# Designing an antibody Fv against GTP cyclohydrolase 1 feedback regulatory protein

The target, GTP cyclohydrolase 1 feedback regulatory protein from Xenopus tropicalis: MPYVLISTQIRMETGPTIVGDEFSDTQLMAQLEADKRTVLGNNFSEYCVNEPPRVTLNKLEKLGYRVVSMTGVGQTLVWCLHKE

The starting Fv, with its heavy chain (HC) and light chain (LC) each numbered sequentially: VH: EVQLVESGGGLVQPGGSLRLSCAASGFNPYLDSINWVRQAPGKGLEWVGEIAMRLFRGTTHYAESVKGRFTISRDDSKNSLYLQMNSLKTEDTAVYYCARSGFIVTKDSLTYIAMDPWGQGTTVTVSS VL: DIVMTQTPLSLSVTPGQPASISCKSSQSVLNILGQNLLNWVLQKPGQSPQRLIYEASKRASGVPDRFSGSGSGTDFTLKISRVEAEDVGVYYCMQYFDGSTFGQGTKLEIK

Structure prediction before any mutation:
Amino acid sequence: MPYVLISTQIRMETGPTIVGDEFSDTQLMAQLEADKRTVLGNNFSEYCVNEPPRVTLNKLEKLGYRVVSMTGVGQTLVWCLHKE
Amino acid sequence: EVQLVESGGGLVQPGGSLRLSCAASGFNPYLDSINWVRQAPGKGLEWVGEIAMRLFRGTTHYAESVKGRFTISRDDSKNSLYLQMNSLKTEDTAVYYCARSGFIVTKDSLTYIAMDPWGQGTTVTVSS
Amino acid sequence: DIVMTQTPLSLSVTPGQPASISCKSSQSVLNILGQNLLNWVLQKPGQSPQRLIYEASKRASGVPDRFSGSGSGTDFTLKISRVEAEDVGVYYCMQYFDGSTFGQGTKLEIK
């Protein structure tokens, strides 16, 4: 997938940062050092990191991704990144 | 494009239970959430609850009027979302809609769309 | 829950005349990025609701420019510069800052 979305529902200084789901590119998830876990009650898995989004954004920049947009929904922040 | 079709409405006695379904096509569980909204006869729109997109960790939220009685769930392998309604009361009589909220992603933008599209609704009647 | 209060609850308007609907929220719906998470929604007779305005002031695709939204924080207004017969229905404001909640609705009729 050429686009990556990451989000945080917790203060931007602590994380966790959500970086994917069970259909995400597993090589990318490993490069982000993301943990895969099952979300209780919803029968799906997510990839997350226990770090602020700043750290994840820096890792993605080194992998060739660029932030193309950022928005917020309620208290959740979302970044959209793209790699050519 | 996202299309939503509700089903499962019907007549039920007070204290009973009913499960509504929202069949979603073109739906991306990672970027799309589903809301349930109801409209009692002759009344306005009332938000019932939501199940969030996976990007928002799939959390559920409910209006106070239904909390503890209604449960929203999803089955992404079937592209379906459900509203389980327990301990039904006559004031739960309404047309129930599902509505998508989610992101539109382009090369230059990320736009959040709240409640577009809506399904056509399914009618629940709670009476003796 | 954030309570949304609309005024008036009913309007009867001569075609070609303006209409204005107020919406007030019990808490601010302005997020930290400066976006007002407020929609205006129209339900025409016998139809499902449809989105008109998002982020308080932005028109949804296909919505005529006679519709405009304004306001910030807790006070919002929908204006129709010249009401047409096809504008009849019930207008709702809706916040999506914390859960979602609707105003009571404003019924617009043609006089």

Nothing here is measured: every structure and every effect on binding is a model's prediction.

## CDR-L1, CDR-H1 and CDR-H2

What happens when we swap LC Asn31 to Leu, in CDR-L1? The swap is predicted to impair binding, so the starting design remains the parent sequence. The asparagine hydrogen-bonds to the backbone of target Gly72, whereas the leucine cannot be placed with confidence. Leucine is similar in size but has no polar group, so the missing bond is a plausible cause.

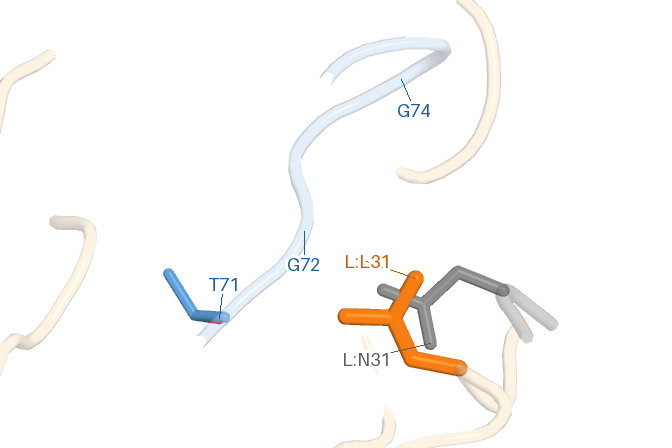
LC Asn31 to Leu, with the old side chain in gray, the new one in orange, and target Thr71, Gly72 and Gly74 in blue. The close-ups each come from a single predicted structure, whose polar contacts are dashed; some don't hold up in repeat predictions, and the text doesn't count them.

How does a mutant combining HC Phe56 to Leu, HC Asp108 to Glu and LC Leu37 to Phe fare? It is predicted to improve binding slightly, and it becomes the parent sequence. In CDR-H2, HC Leu56 still rests on target Val73 and Thr76, but gives up target Val78 and a backbone hydrogen bond to target Gln9. HC Glu108, in CDR-H3, only grazes the target, much like the aspartate. In CDR-L1, the larger LC Phe37 covers target Gly72 as well as Val73. That packing may offset the losses, which include the salt bridge from HC Arg54 to target Asp21, but no single swap can take the credit.

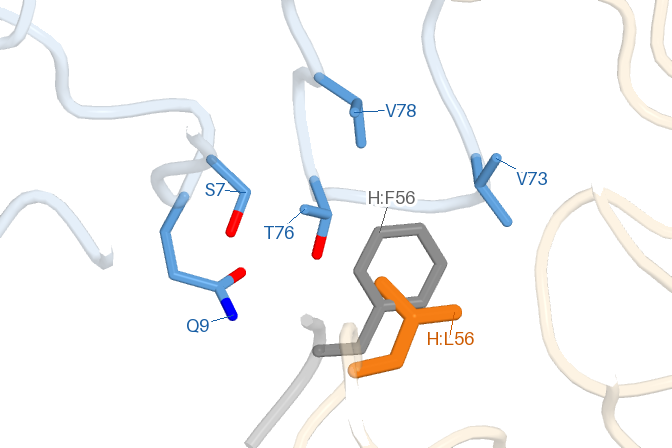
HC Phe56 to Leu, among target Gln9, Val73, Thr76 and Val78.

What if we remove a CDR-H1 side chain altogether, with HC Tyr30 to Gly? Predicted binding hardly moves, and the swap is not kept. The ring's packing against target Asp21 dwindles to a faint touch, while HC Arg54 shifts its salt bridge from target Glu22 to Asp21, which may compensate.

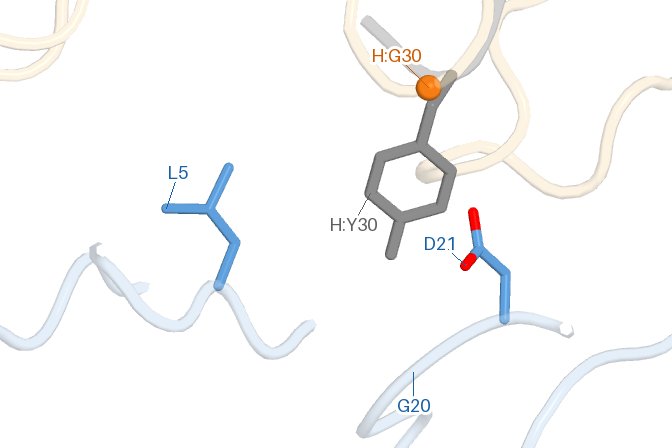
HC Tyr30 to Gly, near target Leu5, Gly20 and Asp21.

Back in CDR-L1, what would you expect from LC Gln35 to Lys? This mutant is predicted to impair binding, so glutamine stays. Its amide hydrogen-bonds to target Thr71 and the backbone of target Gly72, while the lysine finds no reliable position. An amide can both donate and accept hydrogen bonds, and a longer, charged side chain that only donates is probably a poor substitute.

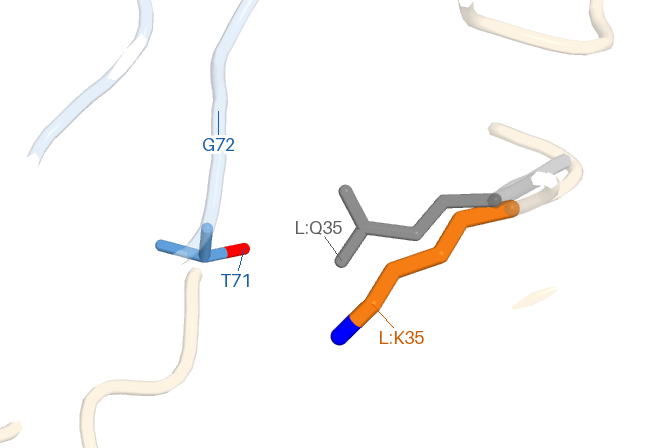
LC Gln35 to Lys, beside target Thr71 and Gly72.

Suppose we swap HC Leu55 to His, HC Leu56 to His and LC Gln35 to Tyr together: what then? The combination is predicted to impair binding severely and is dropped. In the parent sequence, HC Leu55 lies against target Leu5 and Val78, HC Leu56 lies against target Val73 and Thr76, and LC Gln35 supplies its hydrogen bonds. The model cannot confidently seat any of the replacements. Polar histidines may suit this greasy surface badly, and tyrosine may be too bulky to replace the amide, but we cannot separate these effects.

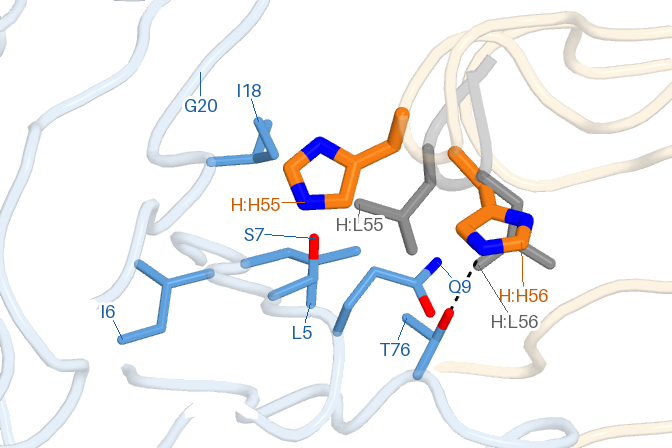
HC Leu55 to His and HC Leu56 to His, with target Leu5, Ser7, Gln9 and Thr76.

## The heavy-chain loops and CDR-L3

What does reversing a charge in CDR-H3 do, with HC Lys107 to Asp? Binding is predicted to stay about the same, and the parent sequence stands. The lysine's backbone hydrogen-bonds to target Tyr3, while the aspartate makes no lasting contact. Other residues may make up the difference, since HC Glu108 now packs against target Tyr3 and HC Val105 against target Cys80.

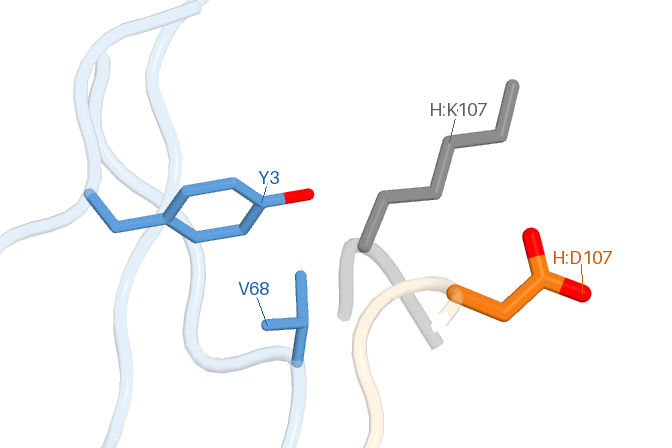
HC Lys107 to Asp, near target Tyr3 and Val68.

And how about HC Tyr30 to Leu, HC Gly58 to Phe and HC Glu108 to Lys, one in each heavy-chain loop? The prediction is essentially unchanged, so none is carried forward. HC Phe58 keeps the glycine's backbone hydrogen bond to target Asn42 and adds packing against target Asn42 and Phe44. HC Leu30 loses most of the contact with target Asp21, and HC residue 108 skims the surface with either charge. The gains and losses may cancel, or each may matter little.

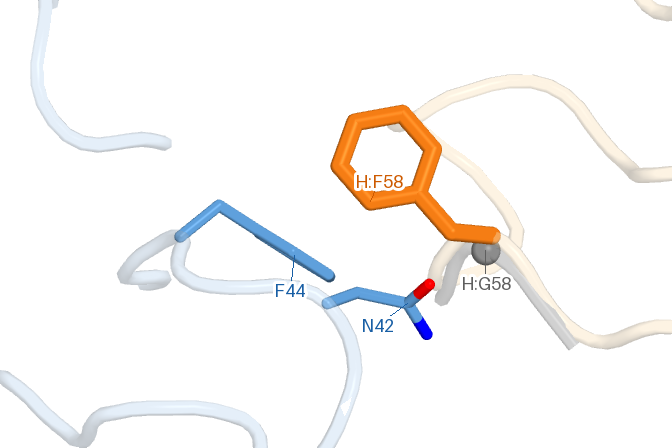
HC Gly58 to Phe, beside target Asn42 and Phe44.

Where do HC Tyr30 to Asn, HC Thr106 to Phe and HC Lys107 to Ile take us? Predicted binding is about level with that of the parent sequence, which we keep. HC Asn30 hydrogen-bonds to target Asp21 instead of packing against it. In CDR-H3, the threonine's light touch on target Tyr3 and Val68 goes, as does the lysine's backbone bond, and neither hydrophobic newcomer finds a steady partner. HC Leu55 and Leu56 gain backbone bonds to target Ser7 and Gln9, perhaps balancing those losses.

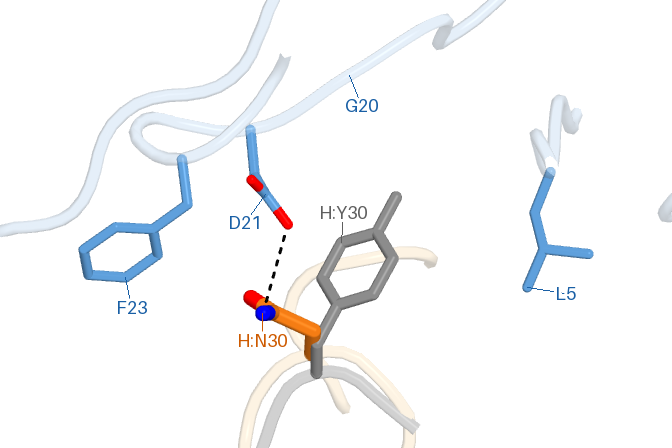
HC Tyr30 to Asn, with target Leu5, Gly20, Asp21 and Phe23.

Turning to CDR-L3, what follows from LC Phe97 to Asn? The swap is predicted to improve binding and joins the parent sequence. The phenylalanine only brushes target Gly74 and Gln75, and the asparagine has no stable contact with the target. Meanwhile, the hydrogen bond to the backbone of target Gly72 passes from LC Gln35 to LC Asn31. These contacts do not explain the gain.

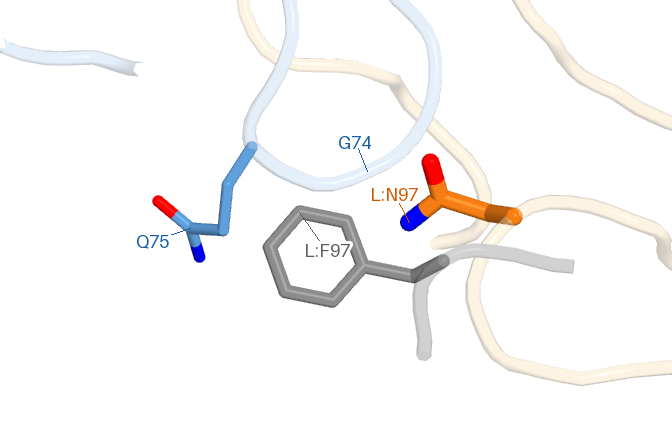
LC Phe97 to Asn, near target Gly74 and Gln75.

## CDR-H2 and the strand around target Ser7

What happens when a charge gives way to a ring, with HC Arg57 to Phe? This mutant is predicted to improve binding greatly, and it becomes the parent sequence. The arginine forms a salt bridge with target Glu46 but also sits near the like charge of target Arg37. The phenylalanine instead lies against target Ser7, Thr8, Gln9, Ile18 and Thr76.

CDR-H1 gains too: HC Pro29 meets target Phe44, and HC Tyr30 packs against target Ile18 and hydrogen-bonds to the backbone of target Leu5. Although LC Leu33 loses target Leu77, a flat ring spread across the strands seems to be worth much more than a salt bridge offset by repulsion.

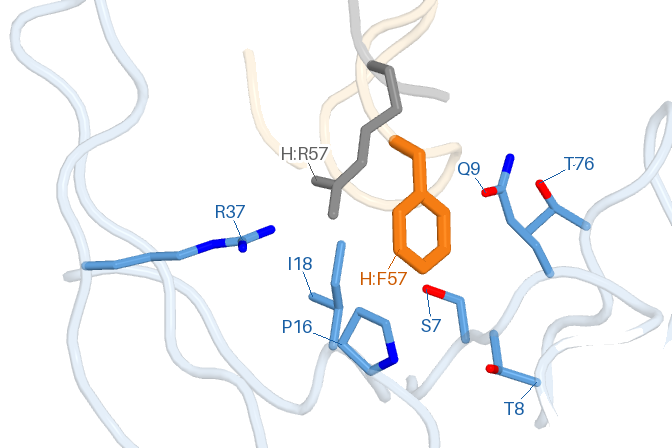
HC Arg57 to Phe, among target Ser7, Thr8, Gln9, Ile18, Arg37 and Thr76.

What about moving just the branch point of a side chain, with HC Leu55 to Ile? That is predicted to impair binding slightly, so leucine stays. Isoleucine keeps the packing against target Leu5 and Ser7 and the backbone bond to that serine, but loses target Ile6 and Val78. HC Tyr30 also loses its hydrogen bond, and new contacts elsewhere apparently do not compensate. Branching next to the backbone probably fits this spot less well.

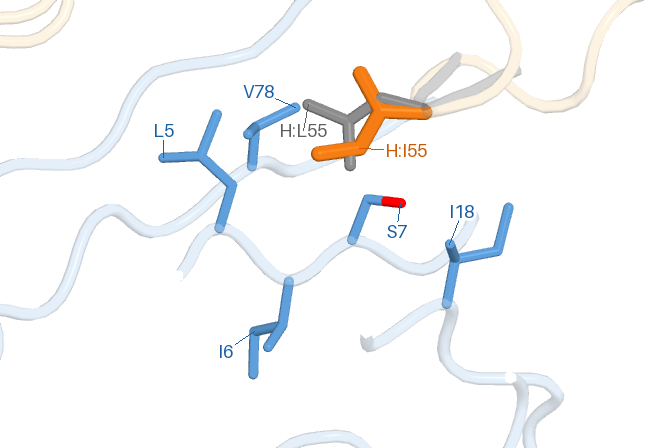
HC Leu55 to Ile, with target Leu5, Ile6, Ser7 and Val78.

## Around target Thr71 and Glu46

How does CDR-L1 respond to LC Leu33 to Gln? The model predicts no real change in binding, and the leucine is retained. Glutamine packs against target Met70 and Thr71 just as leucine does, presumably through its carbon stem. Elsewhere, LC Asn31 gains a hydrogen bond to target Thr71, while contacts such as that of LC Ile32 with target Gly72 lapse.

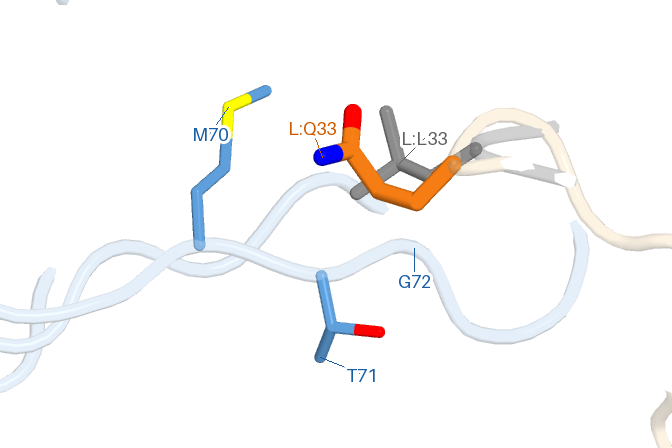
LC Leu33 to Gln, beside target Met70, Thr71 and Gly72.

And LC Leu33 to Met, at the same position? Again predicted binding holds steady, and the parent sequence is unchanged. Methionine also rests on target Met70 and Thr71. The position seems to accept a medium-sized, uncharged side chain, whether polar or not.

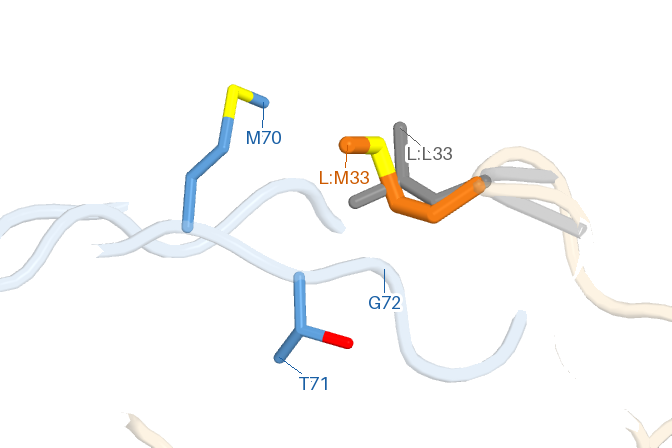
LC Leu33 to Met, beside target Met70, Thr71 and Gly72.

What do you make of HC Arg54 to Asp, HC Thr106 to Tyr and LC Asn31 to Tyr? Together they are predicted to impair binding sharply, and the mutant is set aside. In CDR-H2, HC Arg54 packs against target Val39 and Phe44 and, though near target Arg37, forms a salt bridge with target Glu46. Aspartate keeps only the valine contact and puts a negative charge beside that glutamate.

HC Tyr106 finds no steady contact. LC Tyr31 trades the bond to target Gly72 for packing along target Gly72 to Gly74 and bonds to the backbone of target Val73 and Gly74, while HC Phe103 loses target Val73. Charge repulsion is a reasonable suspect, but no mutant tests it alone.

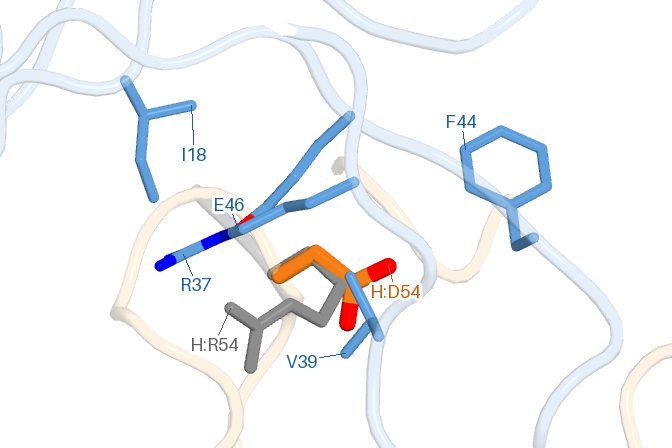
HC Arg54 to Asp, among target Arg37, Val39, Phe44 and Glu46.

## The whole interface

The best design overall is the mutant that introduces HC Arg57 to Phe. It also carries HC Phe56 to Leu, HC Asp108 to Glu, LC Leu37 to Phe and LC Phe97 to Asn, and it is predicted to bind far better than the starting Fv.

Its sequence: VH: EVQLVESGGGLVQPGGSLRLSCAASGFNPYLDSINWVRQAPGKGLEWVGEIAMRLLFGTTHYAESVKGRFTISRDDSKNSLYLQMNSLKTEDTAVYYCARSGFIVTKESLTYIAMDPWGQGTTVTVSS VL: DIVMTQTPLSLSVTPGQPASISCKSSQSVLNILGQNFLNWVLQKPGQSPQRLIYEASKRASGVPDRFSGSGSGTDFTLKISRVEAEDVGVYYCMQYNDGSTFGQGTKLEIK

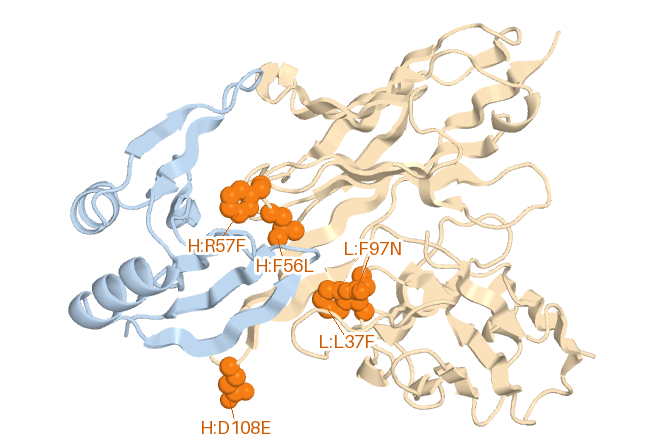
The final complex, with the target in pale blue, the binder in pale orange, and the side chains that differ from the start as orange spheres.

So what does this target want? The predictions favor hydrophobic cover for its strands, with a phenylalanine ring at HC 57 and leucine at HC 55, alongside HC Leu56. HC Phe103, Val105, Leu110 and Tyr112 extend that cover, though no swap tests them. They also favor keeping the amides of LC Asn31 and Gln35 for hydrogen bonds to target Gly72 and Thr71, and probably HC Arg54 opposite target Glu46. Asparagine is preferred to phenylalanine at LC 97, for reasons the contacts leave open.

LC 33 and HC 107 appear tolerant, as does HC 30, at least before HC Phe57 arrives. The predictions argue against leucine at LC 31, lysine at LC 35 and, mildly, isoleucine at HC 55. Histidines at HC 55 and 56 and a negative charge at HC 54 also look worth avoiding, although that evidence comes only from combined swaps.